# Reading a minibinder interface on a DMP19 family protein

A single tryptophan stands among the tyrosines, aliphatic side chains and charged groups of a mostly helical site on our target, a DMP19 family protein from Flavobacterium. The binder is a 63-residue minibinder with three helices. Every structure and outcome here is a model's prediction, and none comes from an experiment.

Target sequence: MKTEKERIEKIKRHKKTLPYIKKEELLNYNDNTWDLFFLLLSNYYEIMDIETEDDFTDSQRTLIAYNIMYGEITTGGFLELIKNGYGSYIFESIFSETLKKWGATEMAVHINKAKEIYFQNKTELEIVRTCEDLFDMYQQYPEFNVLDNEFFKIMNSESDKIKQYIQQHINEFAIVA

Starting binder sequence: MKSFSFASMYAGQSLENLDEQIASYEDQFDRLVENNDDDDDIDDILLQLRMAKMMREFVERRQ

Co-folded model of the target and the binder:
Amino acid sequence: MKTEKERIEKIKRHKKTLPYIKKEELLNYNDNTWDLFFLLLSNYYEIMDIETEDDFTDSQRTLIAYNIMYGEITTGGFLELIKNGYGSYIFESIFSETLKKWGATEMAVHINKAKEIYFQNKTELEIVRTCEDLFDMYQQYPEFNVLDNEFFKIMNSESDKIKQYIQQHINEFAIVA
Amino acid sequence: MKSFSFASMYAGQSLENLDEQIASYEDQFDRLVENNDDDDDIDDILLQLRMAKMMREFVERRQ
């Protein structure tokens, strides 16, 4: 059947992008949230290539997106994320919906608050990010200061919820040998 | 529900902006090392650098 053949081929491609991680290695990293994320993401970035990028699963892509968002916001806030061109990737995808399914509900709600402001101002934001520095962007869109502050309050606890989901669903992220 | 696409991640990118992002992360790395900051913070910056450099390669190949 066409649908069953397509499903089998998709499963084969996803196994190609799932790294093999030794159980002993996983145990060394599993207790600390960002150690676990580092273990998984470093393996993804080693195998990621223009030919394999489409083979990554939604779970792997969600963790990649979380790392990007976390790094951008902790560097310069939500407007840093937008300035560097990640707005569509973070706000126009299944990212927040997937985080909610994983149990990071406060982060999903928070991303959706930022998403509403992004969409209300998208045309201007996509122009100003090419020609305004970050300081001037925060002068024009000061509501992101509040969003940044709330992110900092929840980021550690929500990251821990993501770790818990990964620990309970490790086969979505790696092949443990 | 919209699936992820790495094409959408690169749609707003330019080599100039990626070079600025990479330089910013390199500067943050230098500051964290100089200040003997937490290894977890240094590892985070190295992951961001690896991702940004990979994105730069992909954008360059598509030009």

Mutations are always in the binder. Each variant is compared with its parent, the best design so far.

## Helix 3 and scattered partners

Do M9Q and M54F make the binder bind better? No, predicted binding stays about the same. Helix 1 gains a polar amide and helix 3 an aromatic ring, but neither parent nor variant has a reliable placement on the target.

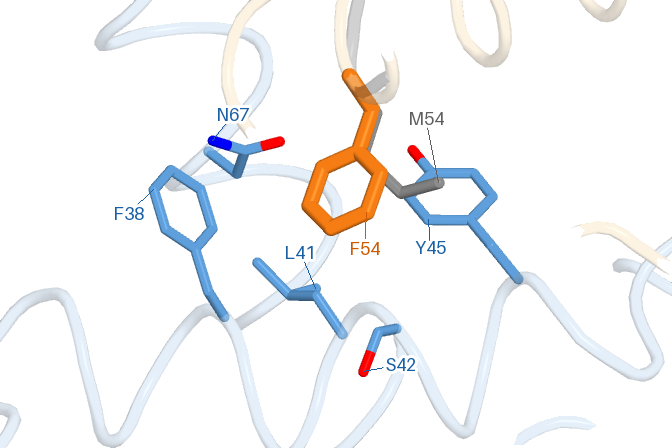
M54F near target F38, L41, S42, Y45 and N67, with the parent overlaid on the variant's pose, the old side chain gray, the new one orange and target residues blue. These views use one predicted model apiece and draw its polar contacts as dashes; the text counts only contacts that most of the models share.

Is it true that a variant with S5F, Y25H, L47A and M54F binds about as well as the parent? No, it is predicted to bind worse. Alanine trims a hydrophobic side chain on helix 3 while rings are added or exchanged elsewhere, but there are no trustworthy contacts to explain the drop.

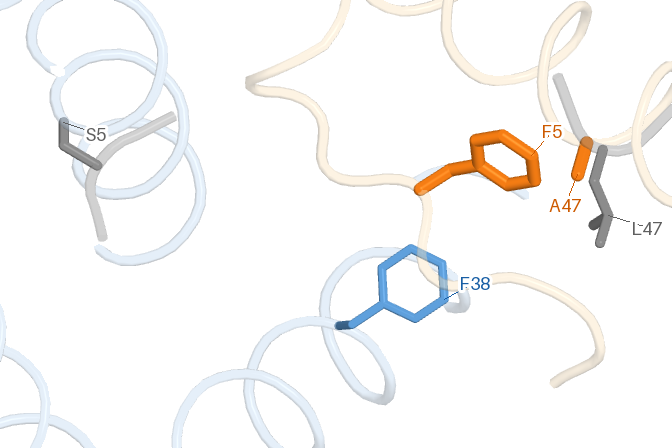
L47A and S5F with target F38, the parent overlaid on the variant's pose.

Should the combination of S3E, M9Q, L47Y and M51F be avoided? Yes, computed binding drops. The N-terminal region becomes more polar and helix 3 more aromatic, yet the docking remains too uncertain to interpret.

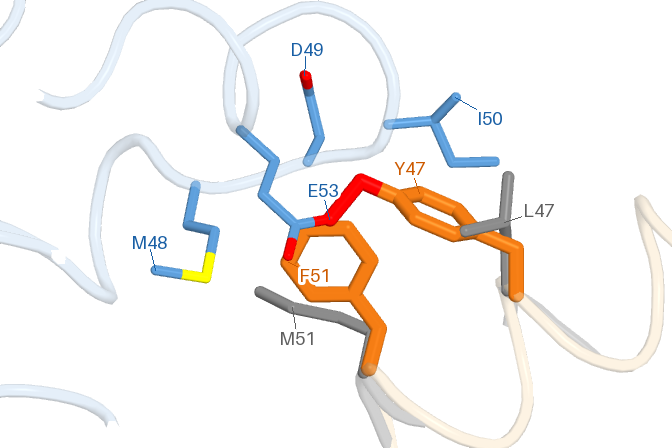
L47Y and M51F near target M48, D49, I50 and E53, the parent overlaid on the variant's pose.

Is there any benefit from S3F, Q21N, R50H and M55I? None; together they are a predicted liability. Helix 3 gives up a positive charge and gains a branched side chain, again without settling on the target.

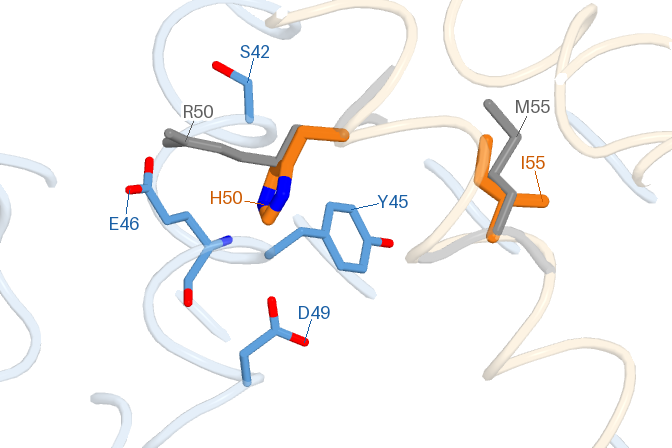
R50H and M55I near target S42, Y45, E46 and D49, the parent overlaid on the variant's pose.

Do S8N and D40N improve binding? No, it is expected to stay about level. Placing asparagines on helices 1 and 3 removes a negative charge but leaves the pose unresolved. The starting design remains the parent.

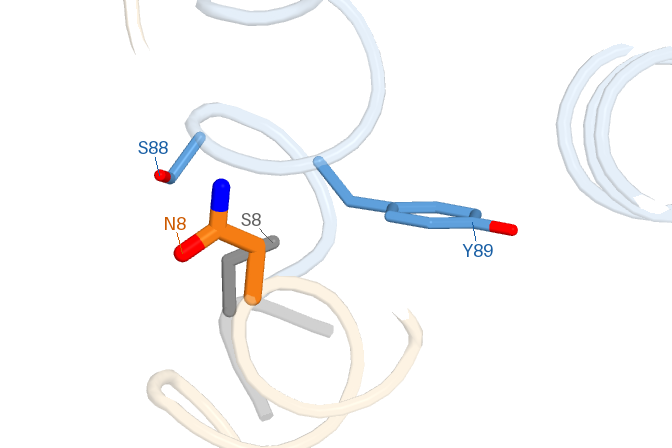
S8N beside target S88 and Y89.

Does a variant with S3K, D43S, D44F and M51R roughly match the parent? No, it is predicted to bind far better, and all four mutations carry forward.

A defined pose now appears. On binder helix 3, S43 rests against target F38, and F44 meets target W34, Y70 and G71. Binder R51 lies along target Y45 and I68, forming a salt bridge with target E72 and a hydrogen bond to target Y86. Binder K3, in the opening loop, finds no lasting partner. Replacing two aspartates plausibly suits this aromatic patch, since burying charge is costly, but no mutation can take sole credit.

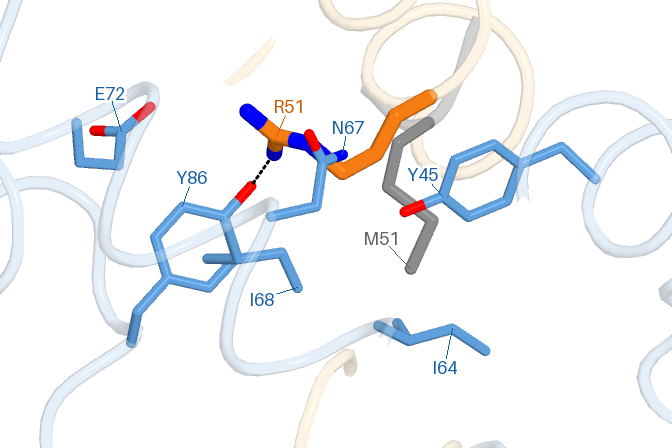
M51R among target Y45, I64, N67, I68, E72 and Y86.

## The faces of helices 1 and 3

Should we steer clear of M9L, L18F, S43M and F58W together? Yes, modelled binding weakens. Binder L9 keeps the methionine's contacts with target I68, Y86 and Y89, position 18 still only grazes target Y86, and M43 stays on target F38. At binder position 58, however, phenylalanine reaches target M48, D49 and I50, whereas tryptophan retains only M48. The larger ring may fit poorly there, though contacts also change elsewhere.

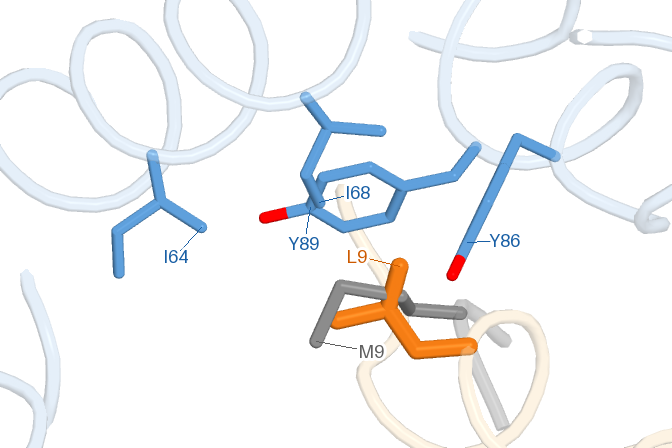
M9L beside target I64, I68, Y86 and Y89.

Is anything gained from M9Y, F44I, L47P and F58H? No, predicted binding is far worse. The pose shifts: binder position 44 leaves target W34, Y70 and G71 for M155, and position 47 leaves target F38, L41 and Y45 for W34. Binder Y9 and H58 both now touch target Y45. Proline lacks the backbone amide hydrogen that a helix needs, so distortion of helix 3 is a reasonable suspect, as is the loss of the ring at 44.

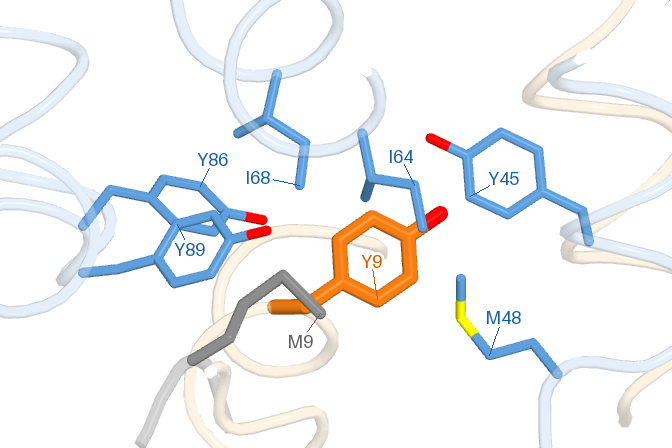
M9Y among target Y45, M48, I64, I68, Y86 and Y89.

## The N-terminal region and the middle of the interface

Do F4L and R51L strengthen binding? Yes, predicted binding goes up, and this variant becomes the parent.

In the binder's opening loop, L4 keeps the phenylalanine's contacts with target R61, T62, A65, Y89, S93 and F95. It gives up target D58 and I94 and a backbone hydrogen bond to target R61, while binder K2 gains a backbone pairing with target I94. Binder L51 still covers target Y45 and I68, without arginine's polar links. A smaller residue at 4 may let the loop settle differently, but the two mutations are not tested separately.

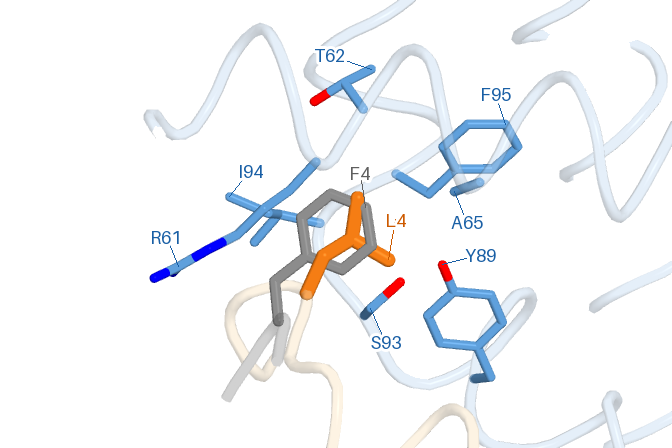
F4L among target R61, T62, A65, Y89, S93, I94 and F95.

Would K2Y, G12D, Q21V and D40Q leave binding about equal? No, the variant is computed to bind far worse. Binder Y2 preserves the backbone pairing, and D12 adds a salt bridge with target R129. But V21, on helix 2, loses glutamine's packing against target N84 and Y86 and its hydrogen bond to the latter. Binder Q40 loses a hydrogen bond to target N32, although it also removes a charge near target D35. These lost links may outweigh the gains.

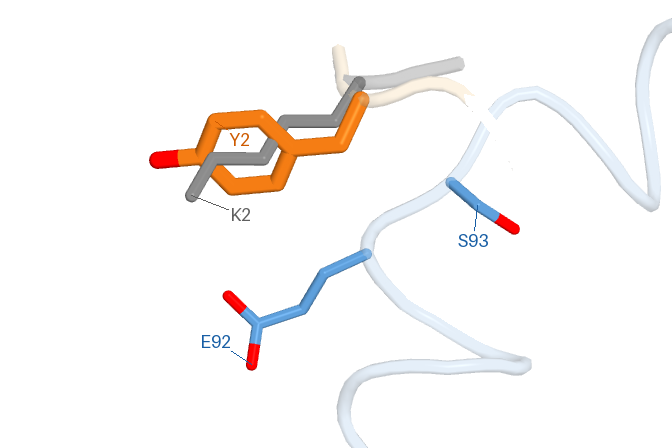
K2Y beside target E92 and S93.

Is the set F6W, S8M, R50Q and L51M one to avoid? Yes, predicted binding falls sharply, and the binder no longer docks reliably. In the parent, binder F6 nestles among target M48, E53, F56 and I64, S8 brushes target Y89, R50 hydrogen-bonds to the backbone of target S42, and L51 covers target Y45 and I68. Tryptophan could overcrowd the space at 6, but any of the four might contribute.

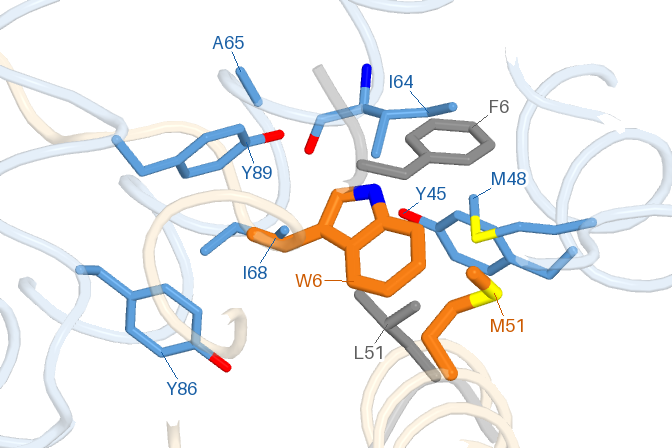
F6W and L51M near target Y45, M48, I64, A65, I68, Y86 and Y89, the variant overlaid on the parent's pose.

Do S8A and L46H offer any benefit? None; they carry a large predicted penalty. Binder A8 sits more closely against target Y89 than serine does, and position 46 has no steady partner either way. Farther off, binder Q21 loses target Y86, and binder Y25 loses its hydrogen bond to the backbone of target G71. The contacts at the mutated positions do not explain so large a drop.

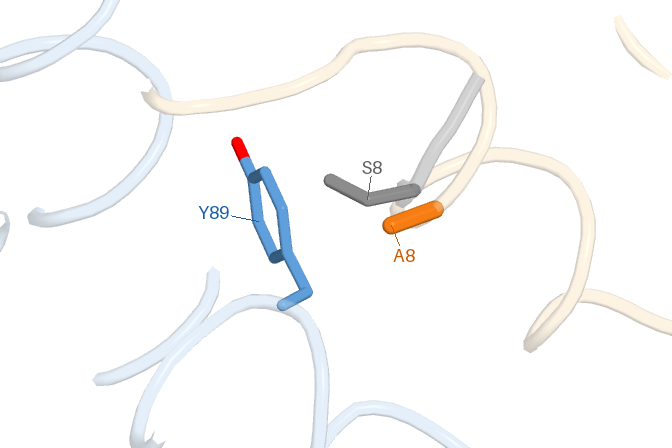
S8A beside target Y89.

Does the binder do better with G12N and L51R? No, modelled binding is about the same, so the parent stays. Where the loop's glycine makes only faint contact, binder N12 touches target G85 and hydrogen-bonds with target S88 and R129. Binder R51 recovers the salt bridge with target E72, while binder Q21 trades target N84 and Y86 for E72. Leucine and arginine both cover target Y45 and I68, which suggests that this shared packing matters more than the charge.

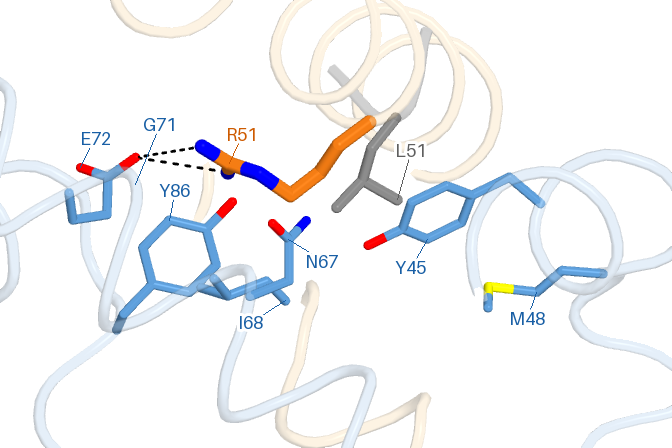
L51R among target Y45, M48, N67, I68, G71, E72 and Y86.

## Polar positions on helix 3 and the loops

Is a variant with E57R and R61K on a par with the parent? No, it is predicted to bind worse. Near the end of helix 3, binder R57 just reaches target M48, where glutamate has no steady contact. Binder K61 keeps the salt bridge with target D49 and adds packing against target I50. The cost may be indirect, since binder Y10, Q21 and Q28 lose contacts with target I50, Y86 and T75, respectively.

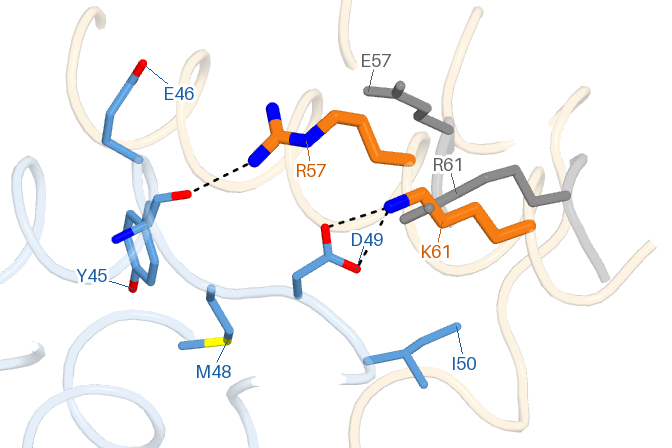
R61K and E57R near target Y45, E46, M48, D49 and I50.

Should the pair S5Y and Q48N be avoided? Yes, expected binding drops steeply, and the pose becomes uncertain. In the parent, binder S5 skims target E53 and Y89, and binder Q48 hydrogen-bonds to target N67. Asparagine is one methylene shorter and may not reach, or tyrosine may crowd the loop.

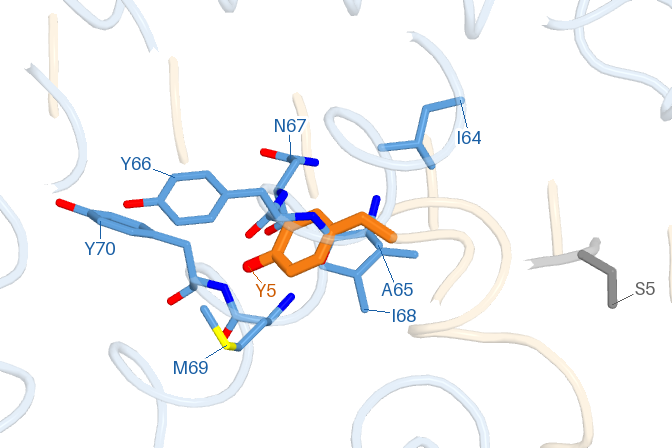
S5Y with target I64, A65, Y66, N67, I68, M69 and Y70, the variant overlaid on the parent's pose.

Does binding benefit from Q13F and S43W? No, it is predicted to be far worse. Binder F13 still leans on target Y86 but loses glutamine's hydrogen bond to the backbone of target N84. Binder W43 touches target F38, just as serine does, and binder Y10 loses target I50. The added rings find no new partners, so their bulk and the missing bond are plausible costs.

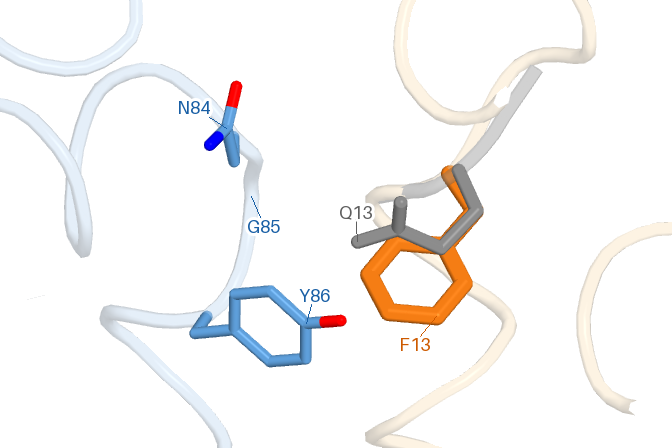
Q13F beside target N84, G85 and Y86.

## The whole interface

The best design carries S3K, F4L, D43S, D44F and M51L, the last by way of arginine. It is predicted to bind far better than the start, with a confidently modelled interface.

Final binder sequence: MKKLSFASMYAGQSLENLDEQIASYEDQFDRLVENNDDDDDISFILLQLRLAKMMREFVERRQ

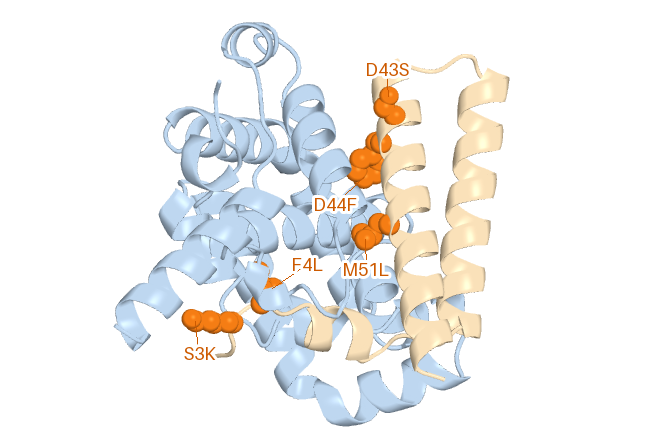
The final complex, with the target pale blue, the binder pale orange and side chains that differ from the start as orange spheres.

The predictions favor a hydrophobic face on binder helix 3: phenylalanine at 44 against target W34, F38 and Y70, leucine at 47 against target F38, L41 and Y45, leucine or arginine at 51 over target Y45 and I68, and phenylalanine at 58 beside target M48. A small serine appears to suit position 43. Binder L4, F6 and M9 supply further nonpolar packing, next to the backbone pairing at position 2. Around these, binder glutamines 13, 21, 28 and 48 provide hydrogen bonds, and binder R61 pairs with target D49.

The predictions disfavor combinations that put aspartates at binder positions 43 and 44, add proline to helix 3, enlarge positions 5, 6, 43 or 58, or replace the glutamines at 13, 21 or 48. Because every variant changes several residues, these preferences remain inferences.